Lessons from mutating an antibody against a bacterial serine acetyltransferase

The target is a bacterial serine acetyltransferase: MKRDFYTALVYARSWPIAGRLAYYLLKLMGVELPRSVKVGKDFLLQHGGFGVVIHSRTTIGNGVRIYPGVTLGRADIHRPIEQSSFEGIVVEDDVILSPGAKVLCKTGVLRLGRGSVVGANAVLLQSTGEGEIWAGVPARRVGFRDGERVGELHEADKNGRWPGDGPSQANHL

The starting antibody Fv, numbered sequentially along each chain: VH: EVQLVESGGGLVQPGGSLRLSCAASGFTFDDYRMHWVRQAPGKGLEWVAYIIASNGFKYYADSVKGRFTISADTSKNTAYLQMNSLRAEDTAVYYCARDREGYGRSGFAYWGQGTLVTVSS VL: DIQMTQSPSSLSASVGDRVTITCRASQSIDDDLAWYQQKPGKAPKLLIYSASKLQSGVPSRFSGSRSGTDFTLTISSLQPEDFATYYCQQYGVISSTFGQGTKVEIK

Modelled complex:
Amino acid sequence: MKRDFYTALVYARSWPIAGRLAYYLLKLMGVELPRSVKVGKDFLLQHGGFGVVIHSRTTIGNGVRIYPGVTLGRADIHRPIEQSSFEGIVVEDDVILSPGAKVLCKTGVLRLGRGSVVGANAVLLQSTGEGEIWAGVPARRVGFRDGERVGELHEADKNGRWPGDGPSQANHL
Amino acid sequence: EVQLVESGGGLVQPGGSLRLSCAASGFTFDDYRMHWVRQAPGKGLEWVAYIIASNGFKYYADSVKGRFTISADTSKNTAYLQMNSLRAEDTAVYYCARDREGYGRSGFAYWGQGTLVTVSS
Amino acid sequence: DIQMTQSPSSLSASVGDRVTITCRASQSIDDDLAWYQQKPGKAPKLLIYSASKLQSGVPSRFSGSRSGTDFTLTISSLQPEDFATYYCQQYGVISSTFGQGTKVEIK
């Protein structure tokens, strides 16, 4: 994938000497991306990522695209971190985070499944499955990205069952 | 079938080191929290540490912080507990345990058989 | 860290008795509490999670409830296989904590 200047700064954060400068240059440009955030190959910070805020407990896979105004953070920001059970956000490969999407994790680990899409200005409060398209406030699954690539519509989804409808019952499938 | 098998326990002198292993099978190792919980003879359960292999997040009980290191090898589906600067009060049966769920937080639904660590001169 | 105060430390009961064990958290943990049963020489077994939800394969005579920071495990009719030690565990914050345990013995 082609890299622009902003995406190049993302990878420069890992440099031994200049990495801190790369982080602060991104932050000056309106991108909060801590150096601790591991970013996979072929990452693209679309349109310079203006207004992107990413929590330090985030892992980003390969081929991920993040648009301006995206937030990856805690849903429980009113609590001190020592009173939280937030453990992180995992963005798997080929995920697309559309402009203004808010991915907010209340507890444990929120995982964005491989190839999933979070729609513009959506507020996502739960994990997604592979190739799912989520939209709205609060976000709901509205479709699949590519039927051949990510398989056919799941039986549970055809019956109106959303991933994360009661965590224990969802895990029984 | 979910299985957890601890190994590496034994007798060690104070100040010594020991590495425990928890071999896991029957589930996607990367998606779950792997815990160590210990129980001193005749005593209750004490949580020690956990790791999430997929993002490297780990946390330790205050009683072992700085002395114990938890790690994971996803290619072997194995969690490790490196115990250094061992003390008599570290004598216990060490269990590995897995959370009930991979995404949410819940109780520990799966436990190994335990491995005994004895720290004495 | 959150302290879990479990009581009683032991109790004697007969088969068929209703048994109640309590835990109190030193601060709010919502419903993030589990109950375990442990028999001598064995690993603990999960009974209840999320304060009141029954783990798969656990008999319905076991139940859990919460009132604020007070949590209760109830065995409605004690069976011979229920003589064991019981522990509560909070997971409402990153560092987990167990109660001291309650030994349920034959009267």

All structures and effects described here are computed predictions, evaluated at the binding interface, and none has been measured.

The first variant is heavy-chain R33E+I52L+S54P. In the starting design, heavy-chain Arg33 in CDR-H1 forms a salt bridge with Glu87, a loop residue of the target. In CDR-H2, Ile52 packs against the same glutamate, while Ser54 only grazes the target's Val90. The variant is predicted to bind much more weakly than the start, and it has no reliable pose from which to read new contacts. A likely cause is the charge reversal, which puts one carboxylate next to another where there had been an attraction. The reshaped side chain at 52 and the rigid proline at 54 could also contribute.

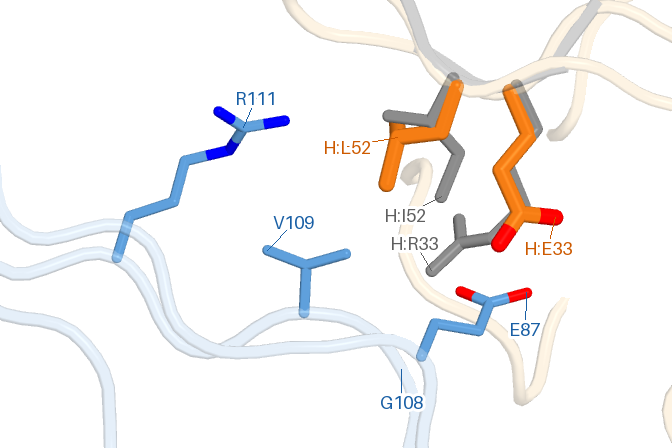
Heavy-chain R33E and I52L, laid onto the earlier pose near target Glu87, Gly108, Val109 and Arg111, with old side chains in gray, new ones in orange and target residues in blue. These views use one predicted model apiece and draw its polar contacts as dashes; the text goes by what most predictions agree on, which may be fewer bonds.

Next, heavy-chain D30S+I52W is combined with light-chain D30E. Neither aspartate has a steady contact with the target, so Ile52, lying against Glu87, is the only interface residue changed. Much weaker binding is predicted, again without a dependable pose. Tryptophan is far larger than isoleucine and may crowd the space around Glu87, although this combination cannot single it out.

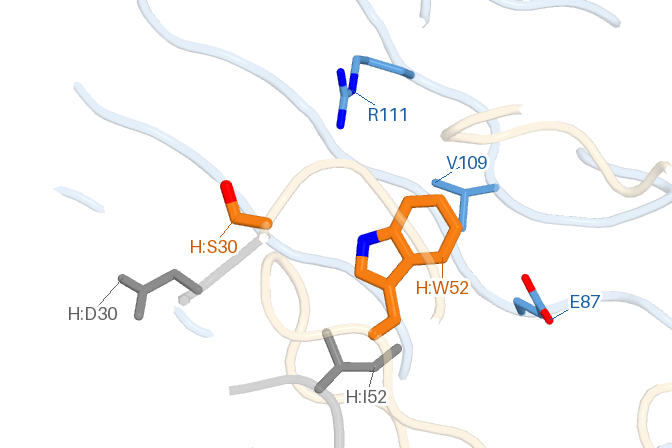
Heavy-chain I52W and D30S, shown with target Glu87, Val109 and Arg111.

Light-chain V93S changes a CDR-L3 valine that rests against Gln83, in a helical stretch of the target. This variant is predicted to bind more weakly than the start, and its placement on the target is uncertain. Serine is smaller and more polar than valine, so it probably gives up useful nonpolar contact. Even a polar residue such as glutamine has methylene groups on which a hydrophobic side chain can sit.

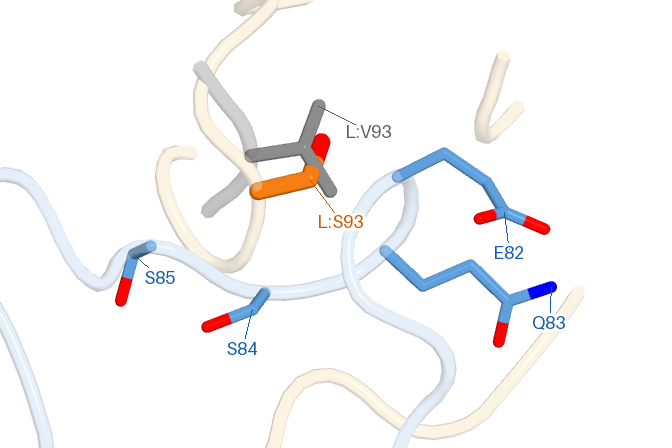
Light-chain V93S beside target Glu82, Gln83, Ser84 and Ser85.

Heavy-chain N55D+R105P is then paired with light-chain I94V. Heavy-chain Asn55 brushes the target's Thr59, Glu87, Gly88, Val90 and Val109. Arg105, in CDR-H3, lies against Ser85, Glu87 and Gly108 and forms its own salt bridge with Glu87, while light-chain Ile94 touches Ser85 and Glu87. The prediction is for much weaker binding, and no trustworthy pose emerges. Each mutation could hurt: aspartate brings negative charge near Glu87, proline removes a positive charge and constrains the loop, and valine offers less packing surface.

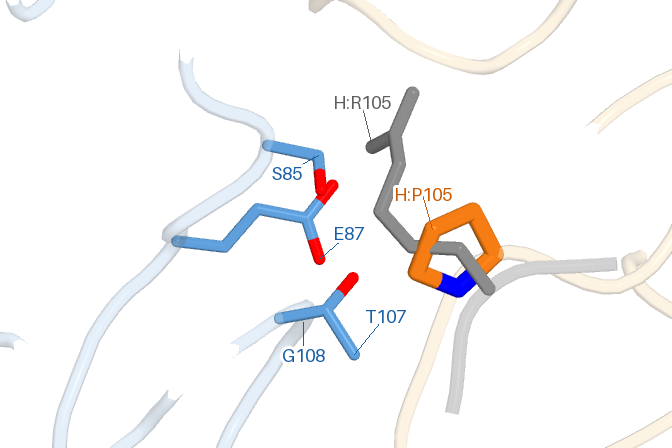
Heavy-chain R105P, laid onto the earlier pose, with target Ser85, Glu87, Thr107 and Gly108.

Heavy-chain R105Q changes that arginine alone, replacing the salt-bridge partner of Glu87 with a neutral amide. The variant is predicted to bind much more weakly than the start and cannot be placed with confidence. Glutamine can still donate hydrogen bonds, but it is shorter and uncharged. Polarity alone is apparently not enough here.

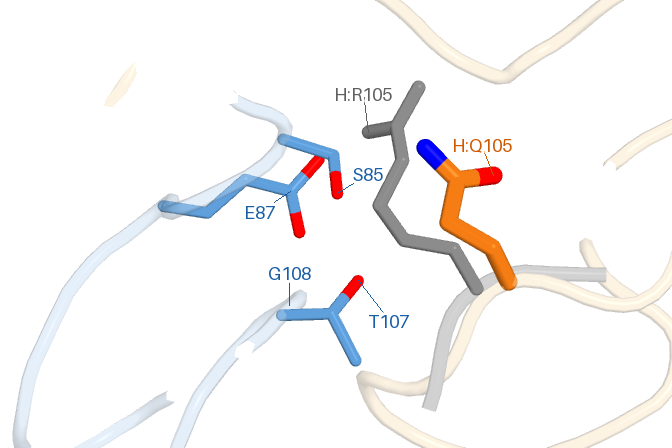
Heavy-chain R105Q, laid onto the earlier pose, with target Ser85, Glu87, Thr107 and Gly108.

Heavy-chain R105L puts a hydrophobic side chain where the arginine runs along Ser85, Glu87 and Gly108. It too is predicted to bind much more weakly, with no settled pose. Leucine might imitate the aliphatic stem of arginine, but it has nothing to offer a carboxylate. Taken together, the replacements suggest that this position needs arginine's combination of reach and positive charge.

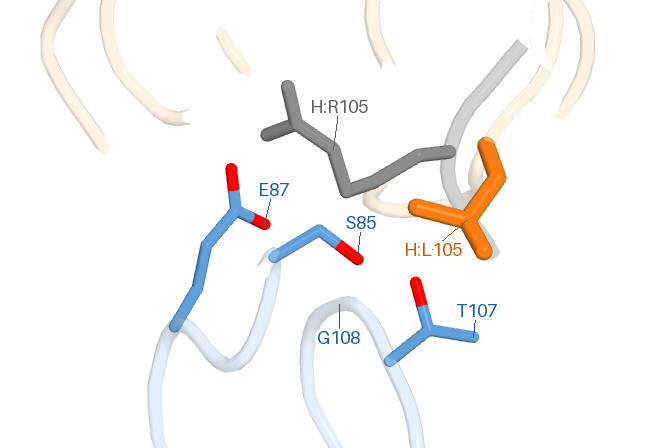
Heavy-chain R105L, laid onto the earlier pose, with target Ser85, Glu87, Thr107 and Gly108.

Heavy-chain D31K+S54Q+Y103R is also made on the starting design. Asp31, in CDR-H1, has no steady contact, and Ser54 just reaches the target's Val90. Tyr103, in CDR-H3, packs against Arg111 and makes a backbone-to-backbone hydrogen bond with Val109, both strand residues of the target. This variant is predicted to bind more tightly and becomes the best design so far, with all three mutations carried forward.

The pose shifts. Heavy-chain Lys31 forms a salt bridge with the target's Glu92 and a hydrogen bond from its backbone to Arg111. Gln54 packs on Val90 and hydrogen-bonds to Glu92 and Arg111, whereas Arg103 only skims Val109 and Arg111. The longer side chains at 31 and 54 appear to reach a polar patch that the old ones missed, and an amide suits that patch because it can both donate to a glutamate and accept from an arginine. Since the mutations arrive together, none can be credited on its own.

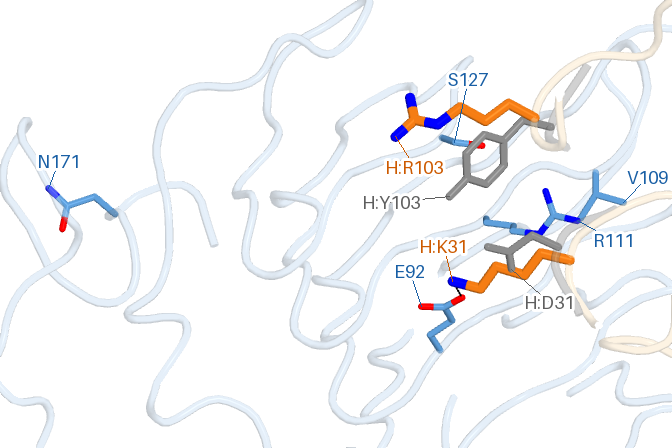
Heavy-chain Y103R and D31K, shown with target Glu92, Val109, Arg111, Ser127 and Asn171.

On this new background, heavy-chain G104S alters a CDR-H3 glycine that has no steady contact with the target. Tighter binding is predicted, so Ser104 joins the best design so far. The serine makes no steady contact either, and the contacts therefore do not explain the gain. One possibility is that replacing a flexible glycine steadies the loop next to Arg105.

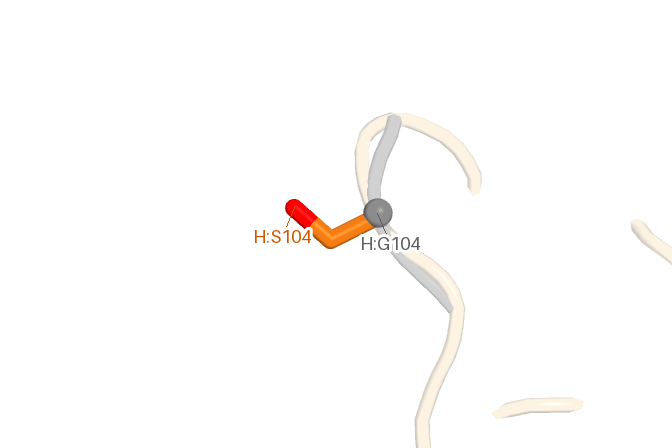
Heavy-chain G104S, with the old binder laid onto the new pose and no target residue close enough to draw.

Heavy-chain F57Y adds a hydroxyl to a CDR-H2 ring that packs against the target's Arg57 and Glu87. The variant is predicted to bind much more weakly than the best design so far. Tyrosine still touches both residues, so no lost contact accounts for the drop. The hydroxyl may be awkward to accommodate, or may be shielded from water without finding a partner.

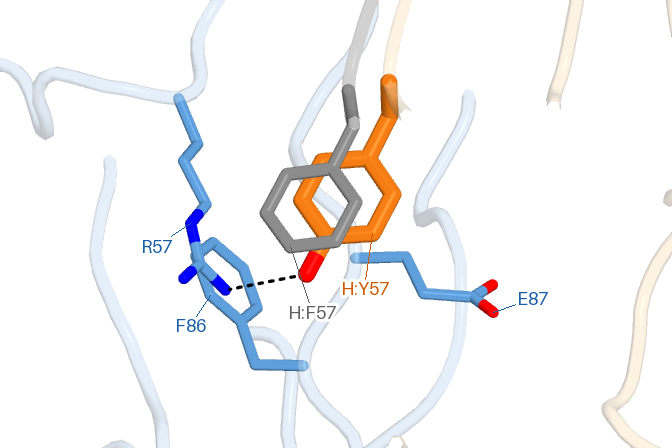
Heavy-chain F57Y beside target Arg57, Phe86 and Glu87.

Heavy-chain R103Q revisits CDR-H3, where Arg103 now lies against the target's Trp162 in the best design so far. This variant is predicted to bind more tightly, and Gln103 is kept. The glutamine hydrogen-bonds to the backbone of Val109 and to Ser127. A neutral amide of moderate length seems to fit these partners better than arginine does, and it also avoids holding a positive charge near the target's Arg111.

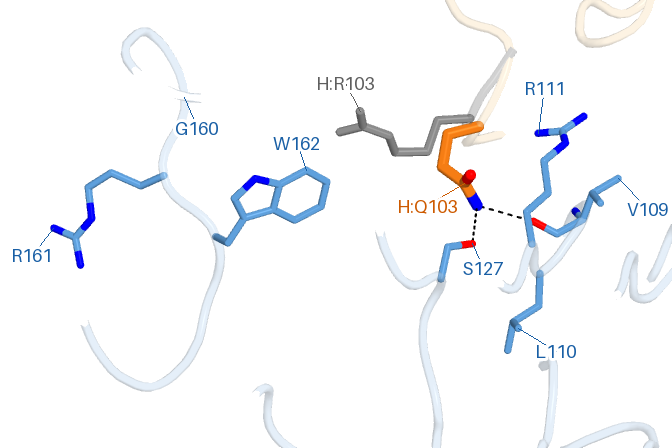
Heavy-chain R103Q among target Val109, Leu110, Arg111, Ser127, Gly160, Arg161 and Trp162.

Heavy-chain F57L swaps the ring that contacts the target's Arg57 and Glu87 for a branched aliphatic side chain. The predicted binding is much weaker than that of the best design so far. Leucine keeps the contact with Glu87 but loses Arg57, and a new hydrogen bond from heavy-chain Tyr59 to that arginine does not make up the difference. A flat aromatic face is a good partner for an arginine, which may explain why leucine falls short. Since tyrosine also fares badly, the site seems to prefer the plain phenyl ring.

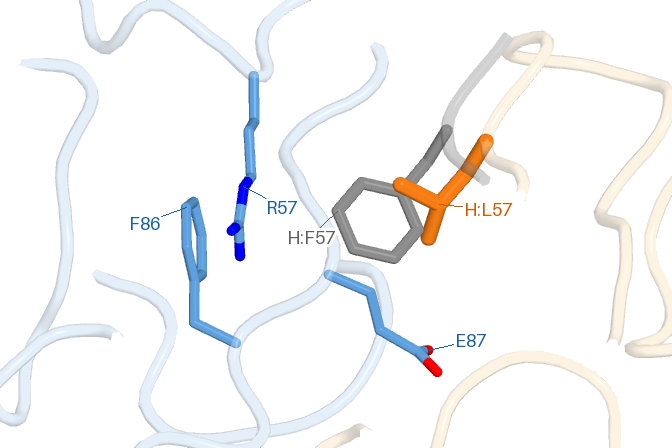
Heavy-chain F57L beside target Arg57, Phe86 and Glu87.

Light-chain D32E lengthens a CDR-L1 aspartate that makes no steady contact with the target. The variant is predicted to bind about as tightly as the best design so far, and the mutation is not carried forward. Glutamate finds no steady partner either. Keeping the same charge at a position outside the contact surface probably changes little.

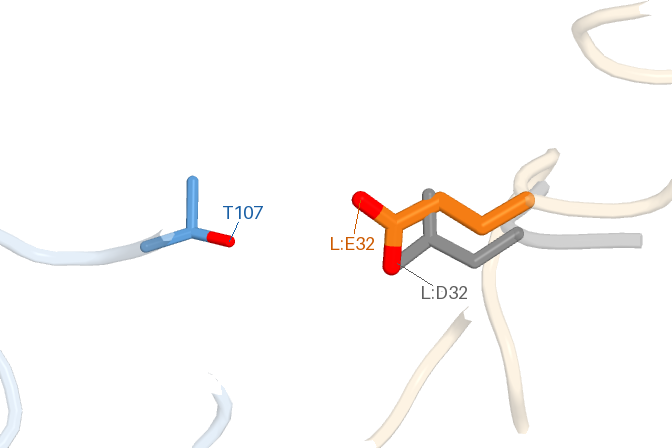
Heavy use of the side-chain view shows light-chain D32E with target Thr107.

Heavy-chain I52V trims a single carbon from the isoleucine that packs against the target's Glu87. This variant is predicted to bind much more weakly. Valine still touches Glu87, but elsewhere the salt bridge between heavy-chain Lys31 and the target's Glu92 disappears. Slightly looser packing may let the antibody settle differently, with a cost some distance away. The earlier variants containing leucine or tryptophan here are consistent with a strict shape requirement, though only valine is tested alone.

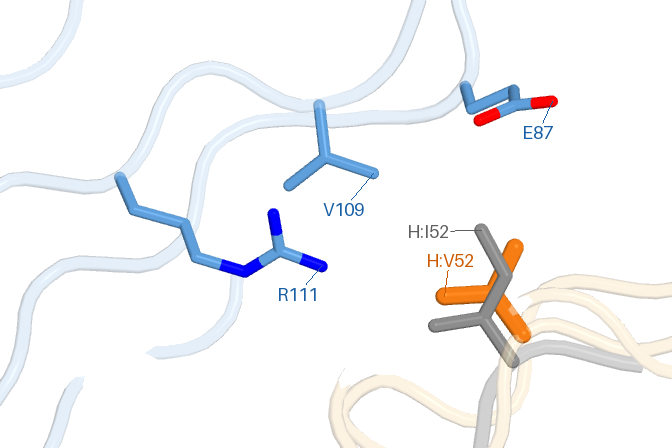
Heavy-chain I52V with target Glu87, Val109 and Arg111.

Heavy-chain R33Y+G102Q is now combined with light-chain I94D. Heavy-chain Arg33 is salt-bridged to the target's Glu87, the backbone of Gly102 hydrogen-bonds to Arg111, and light-chain Ile94 at this stage packs against Ser85. Much weaker binding is predicted, and the pose becomes unreliable. Plausibly, tyrosine removes a charge that Glu87 needs while aspartate adds a repelling one nearby. A side chain at 102 might also disturb the backbone contact, and these effects cannot be separated.

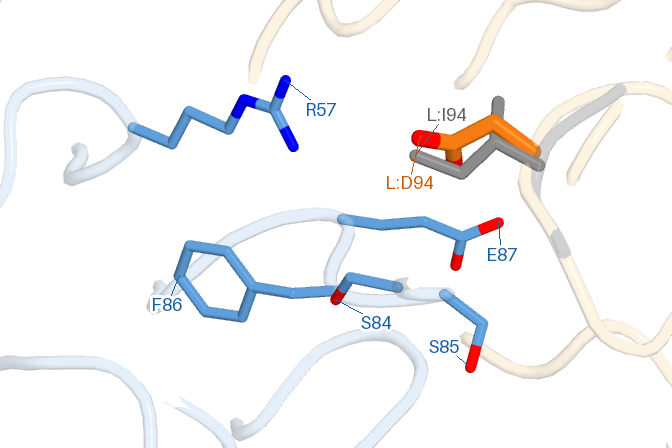
Light-chain I94D, laid onto the earlier pose, with target Arg57, Ser84, Ser85, Phe86 and Glu87.

Heavy-chain Q103Y restores the original tyrosine in place of the glutamine that hydrogen-bonds to the target's Val109 backbone and Ser127. The variant is predicted to bind more weakly than the best design so far. Tyrosine regains the backbone-to-backbone bond with Val109, hydrogen-bonds to Glu92, and packs against Val109, Arg111 and Trp162. However, the Ser127 bond is gone, heavy-chain Lys31 loses its salt bridge to Glu92 and its backbone bond to Arg111, and Gln54 loses its bond to Glu92. The bulky ring seems to compete with these neighbours for the same patch. A residue can look well connected itself and still cost the interface as a whole.

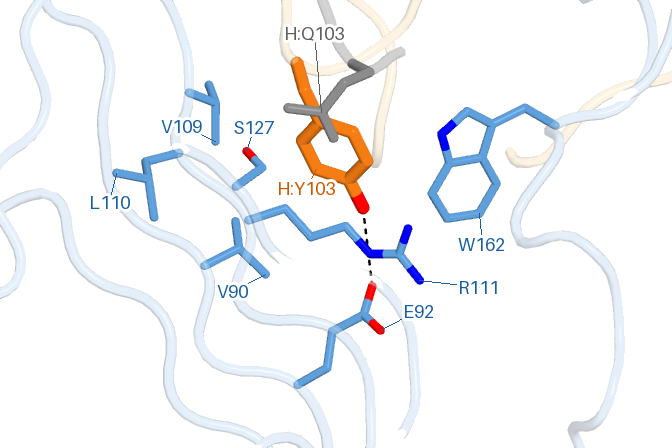
Heavy-chain Q103Y among target Val90, Glu92, Val109, Leu110, Arg111, Ser127 and Trp162.

The best design overall carries heavy-chain D31K+S54Q+Y103Q+G104S with the light chain unchanged. It is predicted to bind much more tightly than the start, and its interface is modelled with confidence.

Its sequence is: VH: EVQLVESGGGLVQPGGSLRLSCAASGFTFDKYRMHWVRQAPGKGLEWVAYIIAQNGFKYYADSVKGRFTISADTSKNTAYLQMNSLRAEDTAVYYCARDREGQSRSGFAYWGQGTLVTVSS VL: DIQMTQSPSSLSASVGDRVTITCRASQSIDDDLAWYQQKPGKAPKLLIYSASKLQSGVPSRFSGSRSGTDFTLTISSLQPEDFATYYCQQYGVISSTFGQGTKVEIK

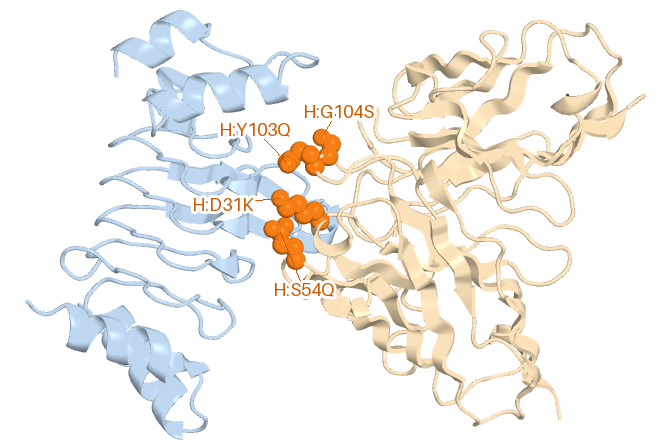
The whole final complex, with the target in pale blue, the binder in pale orange and the side chains that differ from the start as orange spheres.

The predictions favor a binder built around the target's Glu87. Heavy-chain Arg33 and Arg105 supply positive charge, Tyr50 hydrogen-bonds to the glutamate, and Asn55 hydrogen-bonds to its backbone. Heavy-chain Ile52 and Phe57 provide closely fitted nonpolar packing, with the phenyl ring also covering the target's Arg57. The evidence is most direct for Arg105, Ile52 and Phe57, since each is changed alone. Beside them, light-chain Val93 and Ile94 give hydrophobic contact with the target's Gln83 and Ser85.

At the neighbouring patch of target Val90, Glu92, Val109, Arg111 and Ser127, the predictions favor long polar side chains on the heavy chain: lysine at 31 for Glu92, glutamine at 54 to span Glu92 and Arg111, and glutamine at 103 for the Val109 backbone and Ser127. Gly102 adds a backbone bond to Arg111, and serine is preferred to glycine at 104 despite making no steady contact. The predictions argue against removing positive charge or adding acidic residues near Glu87, against even conservative changes at heavy-chain 52 and 57, against serine at light-chain 93, and against a bulky ring at heavy-chain 103 that disrupts its neighbours' contacts.